Interviewer: The target is tubulin-specific chaperone A from Agaricomycetes, or possibly one domain of it: MSDIATIRRQLKIKTGVVKRLTKEVKVYEAEVEVLQKRLDKFIEESAEEWDIKNGRKVLEEGMKMIPDTQNRLSNYAKELVDIVGHAKQEPAFNGDADLAAAEDALKNAGFTS

The starting antibody Fv, with its heavy chain (HC) and light chain (LC) each numbered sequentially, is: VH: EVQLQQSGVELVRAGSSVKMSCKASGYFLLAYAINWVKQRPGQGLEWIGYNSALEDKIAYNEKFKGKTTLTVDKSSSTAYMQLRSLTSEDSAVYFCAREGALFIDHLFAYWGQGTTLTVSS VL: DIQMTQIPSSLSASLGDRVSISCRASQDVDQDVNWYQQKPDGTIKLLIYFPVILQSGVPSRFSGSGSGTDYSLTISNLEQEDIATYFCQQDKEDHLTFGGGTKLEIK

Predicted starting complex, target first:
């Protein structure tokens, strides 16, 4: 098939990936806030040592997911930036909805072109 | 490392009930939903339902509603699945699986080793 | 319910080969597809989700692709440890469904 069809397929797939990973970062950030508040409450109320230890482990694991997910987002966003660059060089993508969606996903992820 | 440890092999008579367990290492059970999955011999996987202790929420695949009861013991970080009115069609390996984050449903990041149930007539 | 059809049901290949497994949904699942590996001892692991994102710790020789109703899992440079049964799963709807599985053997 044409290079245009290949670019369009890559735009759609990688746009979806960037949007999903952007949402995952927000989810893990929100999860860490919930876990932190729960741990703080355990400590403030002098909960059993078991509950405090478990709360610290769960919070620590949640905190590790944020940079891990941000790194994956960065890698897939860089791929999408390259695909967007190729698409912008083709007249067939003037006003194209898939190109616009990719650019919007990159903007929402913090990657301006 | 997160691990889910399930109870051992069960051999039971038709018409009886069985209760199997899924214990989370590291005390993560309360923060995440536990799903249950059935695998009949030589066949694929079938989702049964989940229990989220933190959200105090249980959901079932309609096919298993009335067959299955899902519970959690928070003090031991153990999830349970009870199957009742057992028939030969209930003979299977049953897995527990932990969902990912609180807000990312249906992504089964961690799995137990499975419990084999054999129902005899 | 959304039916997931996997092809092939079994596959035999040599070490170092590149293999692909197909998964077709009965309706559009909008990239809400995940892949799991079940080792011969019965243990199950998540490999890929949102059909292209690698789970942490999964080797880069695994890759996923697809959109709409058609999805695939590809294993490049096949290794002995890749002997397993592979399942796709849709999570588009609350009633989750899995493919029938693809059993991979190494010659």
């Amino acid at each position: 098939m044409s290079d245009i069809a290949t670019i369009r397929r890559q735009l759609k797939i990688k746009t979806g990936v960037v949007k999903r990973l952007t949402k995952e970062v927000k989810v893990y950030e929100a999860e860490v806030e919930v876990l932190q508040k729960r741990l703080d409450k355990f400590i403030e109320e002098s909960a059993e040592e078991w509950d405090i230890k478990n709360g610290r482990k769960v919070l620590e694991e949640g905190m590790k997911m944020i940079p891990d997910t941000q790194n994956r987002l960065s890698n897939y966003a860089k791929e999408l930036v390259d695909i967007v660059g190729h698409a912008k060089q083709e007249p067939a993508f003037n006003g194209d909805a898939d190109l616009a969606a990719a650019e919007d996903a990159l903007k929402n992820a913090g990657f301006t072109s | 490392e997160v691990q889910l440890q399930q109870s051992g092999v069960e051999l039971v008579r038709a018409g009886s009930s069985v209760k199997m367990s899924c214990k989370a290492s590291g005390y993560f059970l309360l923060a995440y939903a536990i799903n249950w999955v059935k695998q009949r011999p030589g066949q694929g996987l079938e989702w049964i339902g989940y229990n989220s202790a933190l959200e105090d929420k249980i959901a079932y695949n309609e096919k298993f509603k009335g067959k299955t009861t899902l519970t959690v013991d928070k003090s031991s970080s153990t999830a349970y699945m009870q199957l009742r009115s057992l028939t030969s069609e209930d003979s299977a390996v049953y897995f527990c699986a932990r969902e990912g984050a609180l807000f990312i449903d249906h992504l089964f990041a961690y799995w137990g080793q499975g419990t084999t149930l054999t129902v005899s007539s | 319910d959304i039916q997931m059809t996997q092809i092939p049901s079994s596959l035999s290949a040599s070490l170092g080969d590149r293999v692909s497994i197909s998964c077709r949904a009965s309706q559009d699942v909008d990239q809400d597809v995940n892949w799991y590996q079940q080792k011969p001892d019965g243990t199950i692991k998540l490999l890929i989700y949102f059909p292209v994102i690698l789970q942490s710790g999964v080797p880069s020789r695994f890759s996923g692709s697809g959109s709409g109703t058609d999805y695939s899992l590809t294993i490049s440079n096949l290794e002995q440890e890749d002997i397993a049964t592979y399942f796709c799963q849709q999570d588009k709807e609350d009633h989750l469904t899995f493919g029938g599985g693809t059993k991979l053997e190494i010659k």

Designer: All the structures and outcomes here are predicted by a model, and none has been checked by experiment.

Interviewer: The first design changes HC A to T at position 101, HC L to M at 102, and LC V to I at 52. What happens?

Designer: It is predicted to strengthen binding and becomes the current lead. HC T101 adds target V27 to the existing contact with Y28. HC M102 extends from target E31 to V34 and L35, and its backbone hydrogen-bonds to E31. LC I52 keeps its contact with target V17 and its backbone bond to Y76, while also packing against K14 and Y76. HC I104 loses some contact, but slightly longer side chains seem to cover the helical surface better. No single change can take the credit.

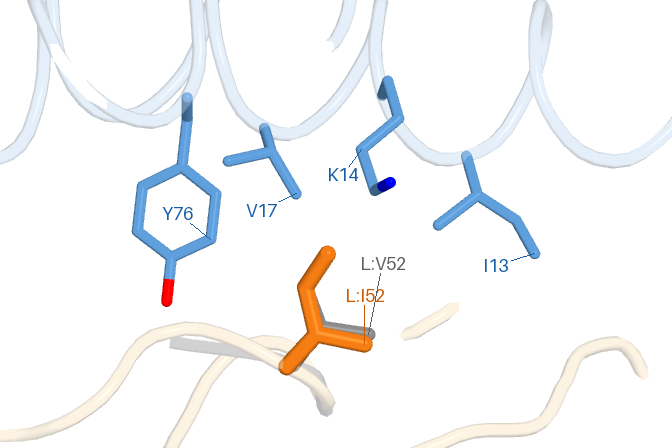
LC V to I at 52 beside target I13, K14, V17 and Y76, with the old side chain gray, the new one orange and the target's residues blue. Each close-up shows one of several predicted models, with close polar atoms joined by dashes; a bond that most other predictions lack is treated as absent in the text.

Interviewer: What about HC T to L at 101, LC F to Y at 50, and LC S to T at 56?

Designer: That design is predicted to bind worse than the current lead. HC L101 trades target V27 for E24, and LC T56 loses the serine's hydrogen bond to target D68. LC Y50 covers target G16, V17 and R20 just as phenylalanine does, so the contacts give no reason to blame it. A new salt bridge from HC D105 to target R20 evidently isn't enough to compensate.

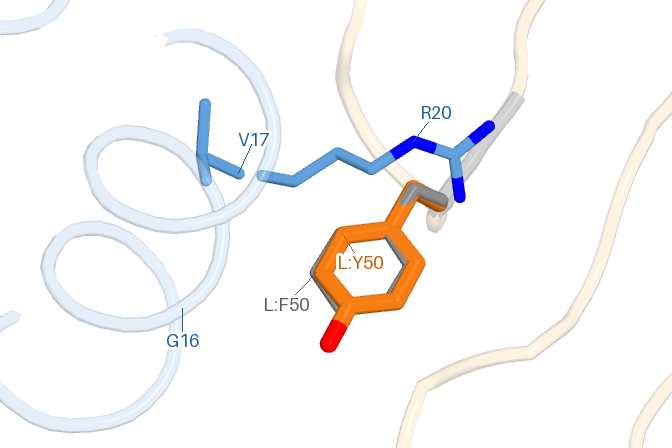
LC F to Y at 50, with target G16, V17 and R20.

Interviewer: And LC F to Q at 50, alone?

Designer: By the model, it is less likely to bind. Glutamine hydrogen-bonds to target R20 but gives up G16 and V17. Glycine leaves an open patch on a helix, and a flat ring probably covers that patch better than a flexible polar side chain.

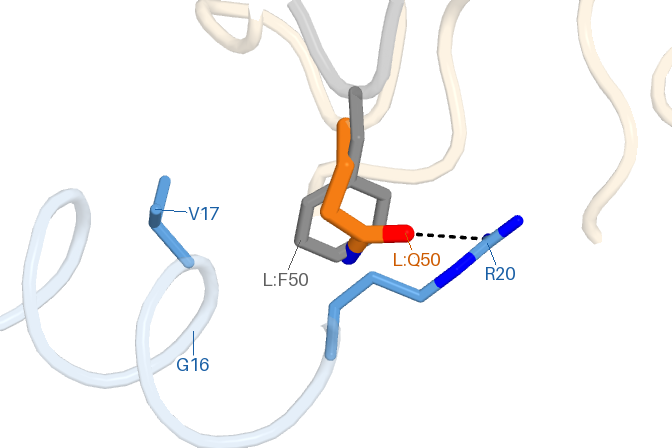
LC F to Q at 50, near target G16, V17 and R20.

Interviewer: Suppose HC M becomes Q at 102 and LC I becomes M at 52?

Designer: The pair is predicted to weaken binding sharply, and the pose shifts. HC Q102 only grazes target E31, losing the backbone bond and the nonpolar contacts with V34 and L35. LC M52 retains target V17 and the backbone bond to Y76, but stops packing against K14 and Y76. Both sites lose packing, so either could be responsible.

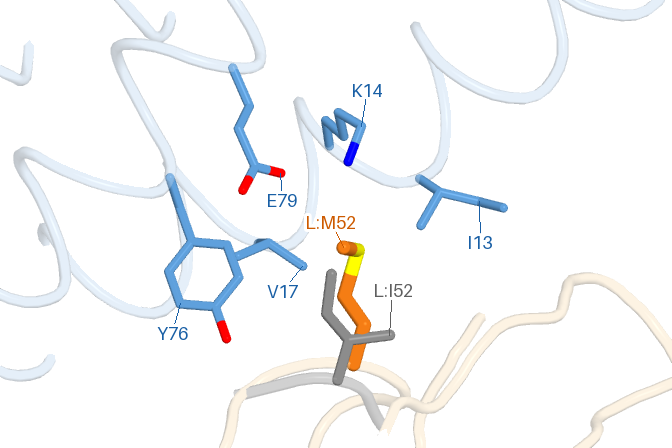
LC I to M at 52 among target I13, K14, V17, Y76 and E79.

Interviewer: How do HC F to S at 103 and LC L to S at 54 fare?

Designer: Predicted binding is about unchanged, and the current lead stays. HC S103 mostly lets go of target V27, and position 54 of the LC loses its backbone bond to target Y76. Meanwhile LC Q31 gains a hydrogen bond to the backbone of target I13. That may offset the losses, or those contacts may matter little.

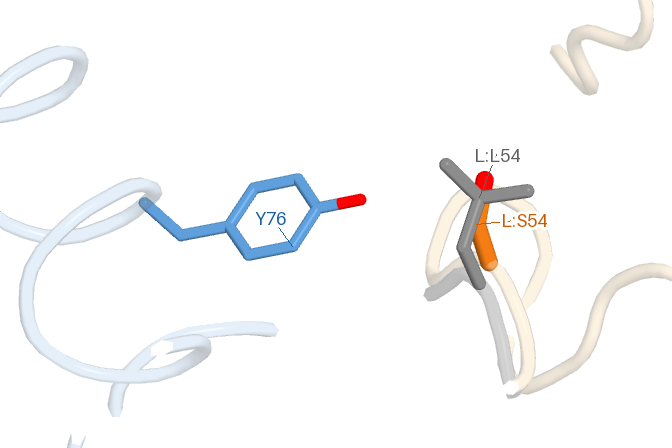
LC L to S at 54, next to target Y76.

Interviewer: What comes of LC Y to L at 49 with LC F to I at 50?

Designer: It is predicted to bind far worse, and the model cannot place the antibody reliably. In the current lead, LC Y49 packs against target R20 and E24 and hydrogen-bonds to E24 and R72, beside the ring of LC F50. Leucine cannot make those side-chain bonds, and neither replacement has a flat face. Hydrophobicity alone appears insufficient here.

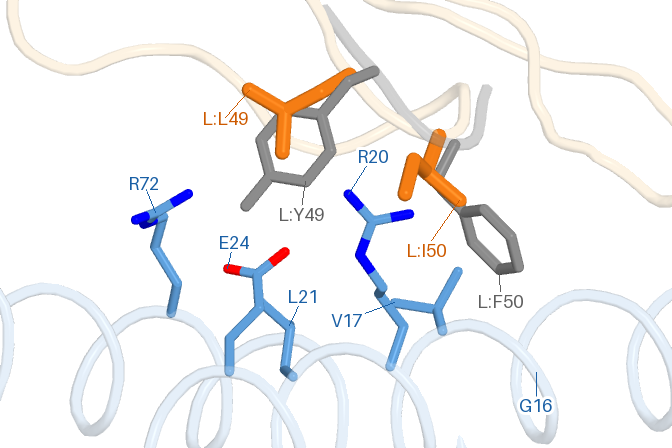
LC Y to L at 49 and F to I at 50, overlaid on the current lead's pose, with target G16, V17, R20, L21, E24 and R72.

Interviewer: What does LC F to T at 50 do by itself?

Designer: It is predicted to diminish binding greatly. Like glutamine, threonine hydrogen-bonds to target R20 and leaves G16 and V17 uncovered. The pose also moves, and LC S56 loses its bond to target D68. Again, a polar contact seems a poor substitute for the ring.

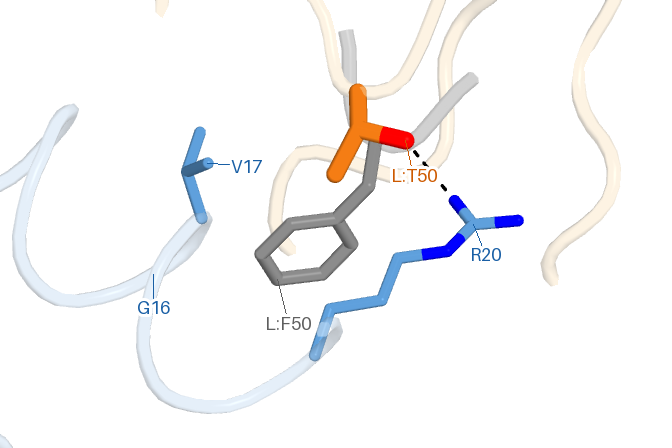
LC F to T at 50, alongside target G16, V17 and R20.

Interviewer: Take HC M to I at 102 together with LC Y to N at 49.

Designer: The model makes this design much less likely to bind. LC N49 holds no stable contact, probably being too short to span target E24 and R72. In a shifted pose, HC I102 lies against target G62, away from E31, V34 and L35, and HC Y32 switches its hydrogen bond from target E31 to E61. The effects of the two changes can't be separated.

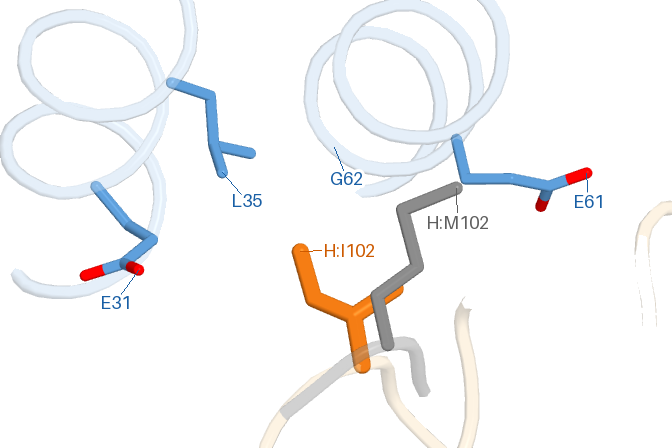
HC M to I at 102, with the old binder overlaid on the new pose, near target E31, L35, E61 and G62.

Interviewer: And HC A to L at 31?

Designer: This is predicted to boost binding, so it becomes the current lead. Alanine makes no lasting contact, whereas leucine reaches target R38, presumably resting against the arginine's nonpolar stem. Elsewhere, LC Q31 gains a bond to the backbone of target I13, and LC S56 loses its bond to target D68.

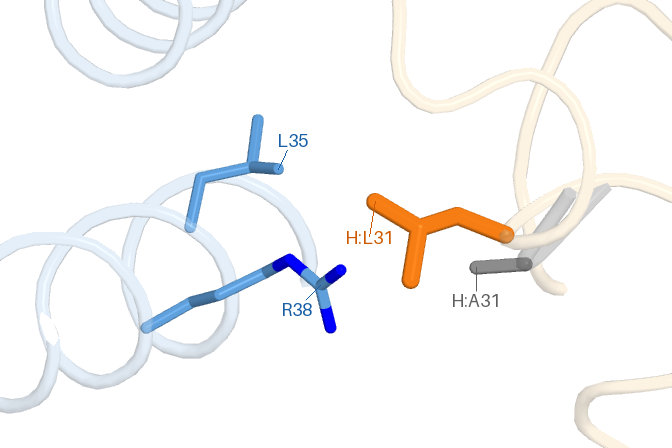
HC A to L at 31, with target L35 and R38.

Interviewer: What about HC Y to P at 27, HC G to A at 100, and LC I to Y at 53?

Designer: Together they are predicted to weaken binding severely, with no dependable pose. In the current lead, HC Y27 only brushes target V58 and HC G100 only brushes target Y28, but adding proline or removing glycine can reshape a loop. LC I53 sits against target V17 and L21, where tyrosine may be too bulky. Any of these could be the cause.

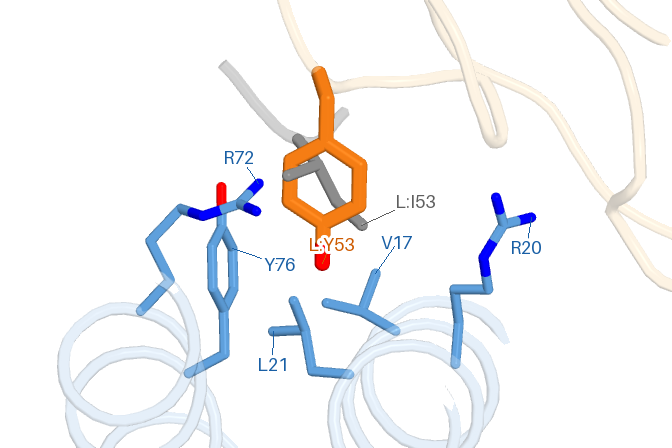
LC I to Y at 53 amid target V17, R20, L21, R72 and Y76.

Interviewer: How about HC T to S at 101, LC Q to V at 31, and LC E to S at 93?

Designer: That combination is predicted to bind much worse. Without threonine's methyl group, HC S101 no longer packs against target V27 and Y28. LC V31 touches target G16 but cannot make glutamine's hydrogen bond to the I13 backbone. LC position 93 has no consistent contact either way, which makes the other changes likelier suspects.

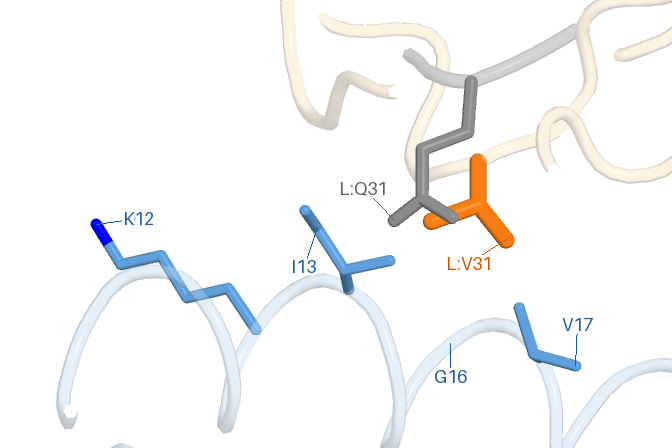
LC Q to V at 31, with target K12, I13, G16 and V17.

Interviewer: What follows from HC L to I at 29 and HC L to Y at 107?

Designer: The design is more likely to bind, by the model, and is now the current lead. HC L107 only skims target R20, whereas tyrosine's hydroxyl hydrogen-bonds to target E24. HC L31 settles against target E31, V34 and L35, taking over the latter two from HC M102, while LC Q31 loses its hydrogen bond. The tyrosine is a plausible contributor, but HC I29, though it stays off the target, could help by adjusting its loop.

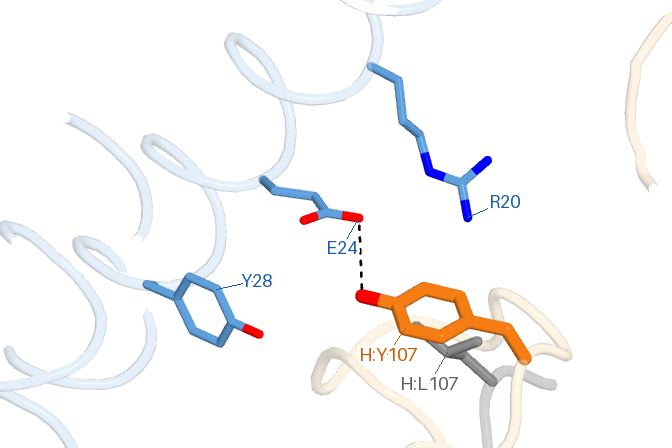
HC L to Y at 107, near target R20, E24 and Y28.

Interviewer: And LC Q to V at 31 paired with LC H to P at 95?

Designer: They are predicted to diminish binding substantially. LC position 31 moves from target I13 to G16, while neither residue at LC 95 engages the target. LC D32 and D91 gain salt bridges to target R20, but HC E1, F28 and L31 all lose contacts.

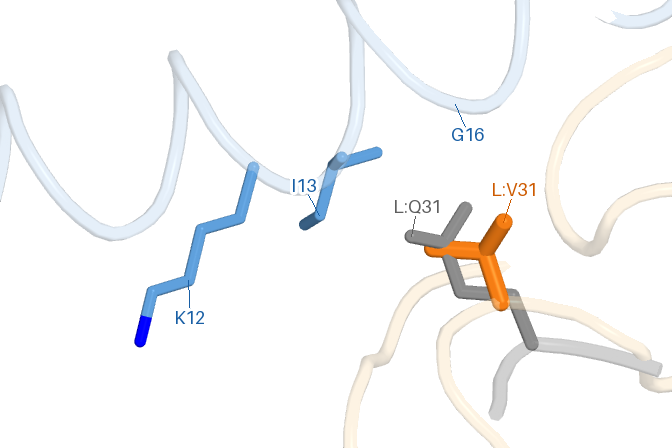
LC Q to V at 31 beside target K12, I13 and G16.

Interviewer: What if LC Q to V at 31 is the only change?

Designer: It too is predicted to bind far worse, and it adopts a different pose. Valine again contacts target G16 instead of I13, so this change suffices to do the damage. In the current lead, glutamine packs against I13 without a hydrogen bond, which suggests its reach matters and not just its polarity.

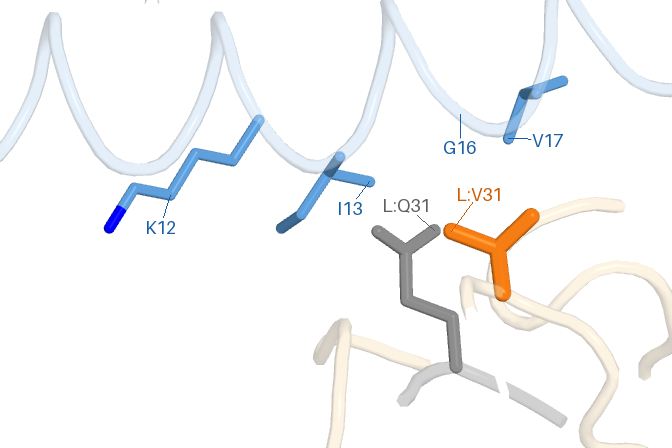
LC Q to V at 31, shown with target K12, I13, G16 and V17.

Interviewer: What about HC H to A at 106?

Designer: It is predicted to weaken binding greatly, and the contacts don't explain why. Neither residue has a stable target contact. HC M102 loses target A30, but HC D105 exchanges an unfavorable closeness to target E24 for a salt bridge with R20. The histidine may support the shape of the loop.

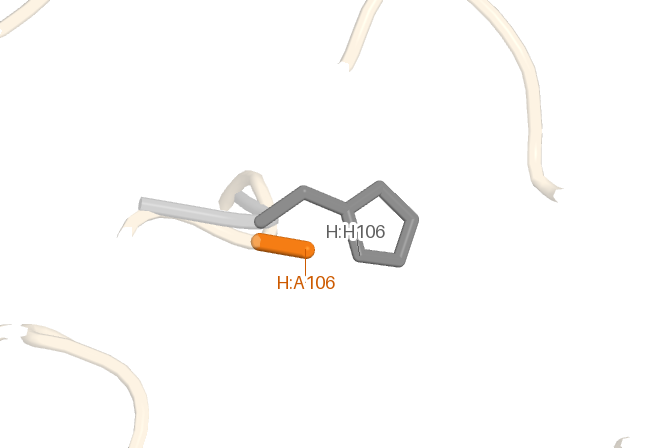
HC H to A at 106, with no target residue near enough to be drawn.

Interviewer: Which design is best overall?

Designer: The current lead, with HC I29, L31, T101, M102 and Y107 and LC I52. It is predicted to bind far better than the start, with a confidently modelled interface. Its sequence is: VH: EVQLQQSGVELVRAGSSVKMSCKASGYFILLYAINWVKQRPGQGLEWIGYNSALEDKIAYNEKFKGKTTLTVDKSSSTAYMQLRSLTSEDSAVYFCAREGTMFIDHYFAYWGQGTTLTVSS VL: DIQMTQIPSSLSASLGDRVSISCRASQDVDQDVNWYQQKPDGTIKLLIYFPIILQSGVPSRFSGSGSGTDYSLTISNLEQEDIATYFCQQDKEDHLTFGGGTKLEIK

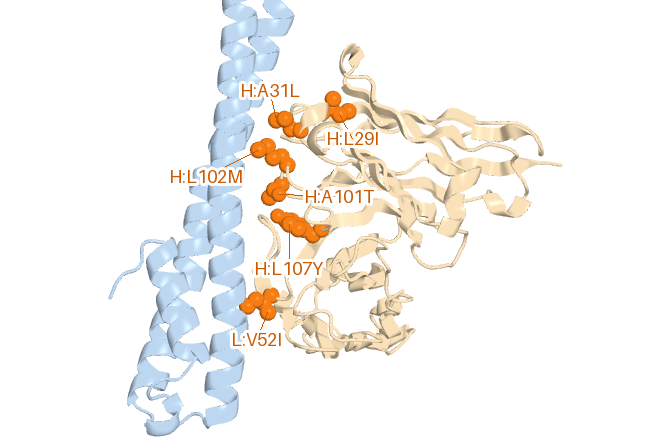
The whole final complex, with the target pale blue, the binder pale orange and side chains that differ from the start as orange spheres.

Interviewer: So what does this target want from a binder?

Designer: The predictions favor nonpolar packing along its helices, supported by well-placed hydrogen bonds. On the LC, that means a ring at 50 over target G16, V17 and R20, isoleucines at 52 and 53 around target V17, glutamine at 31 reaching target I13, and tyrosine at 49 bonding to target E24 and R72. On the HC, they favor leucine at 31 against target V34 and L35, threonine at 101 against target V27 and Y28, methionine at 102 by target E31, and tyrosine at 107 bonding to target E24. Several of these preferences rest on combined changes.

The predictions argue against small or flexible polar residues at LC 50, valine at LC 31, and trimming HC H106 just because it lies off the interface. New hydrogen bonds or salt bridges to target R20 rescue none of the designs that gain them, so they look like a poor trade for packing.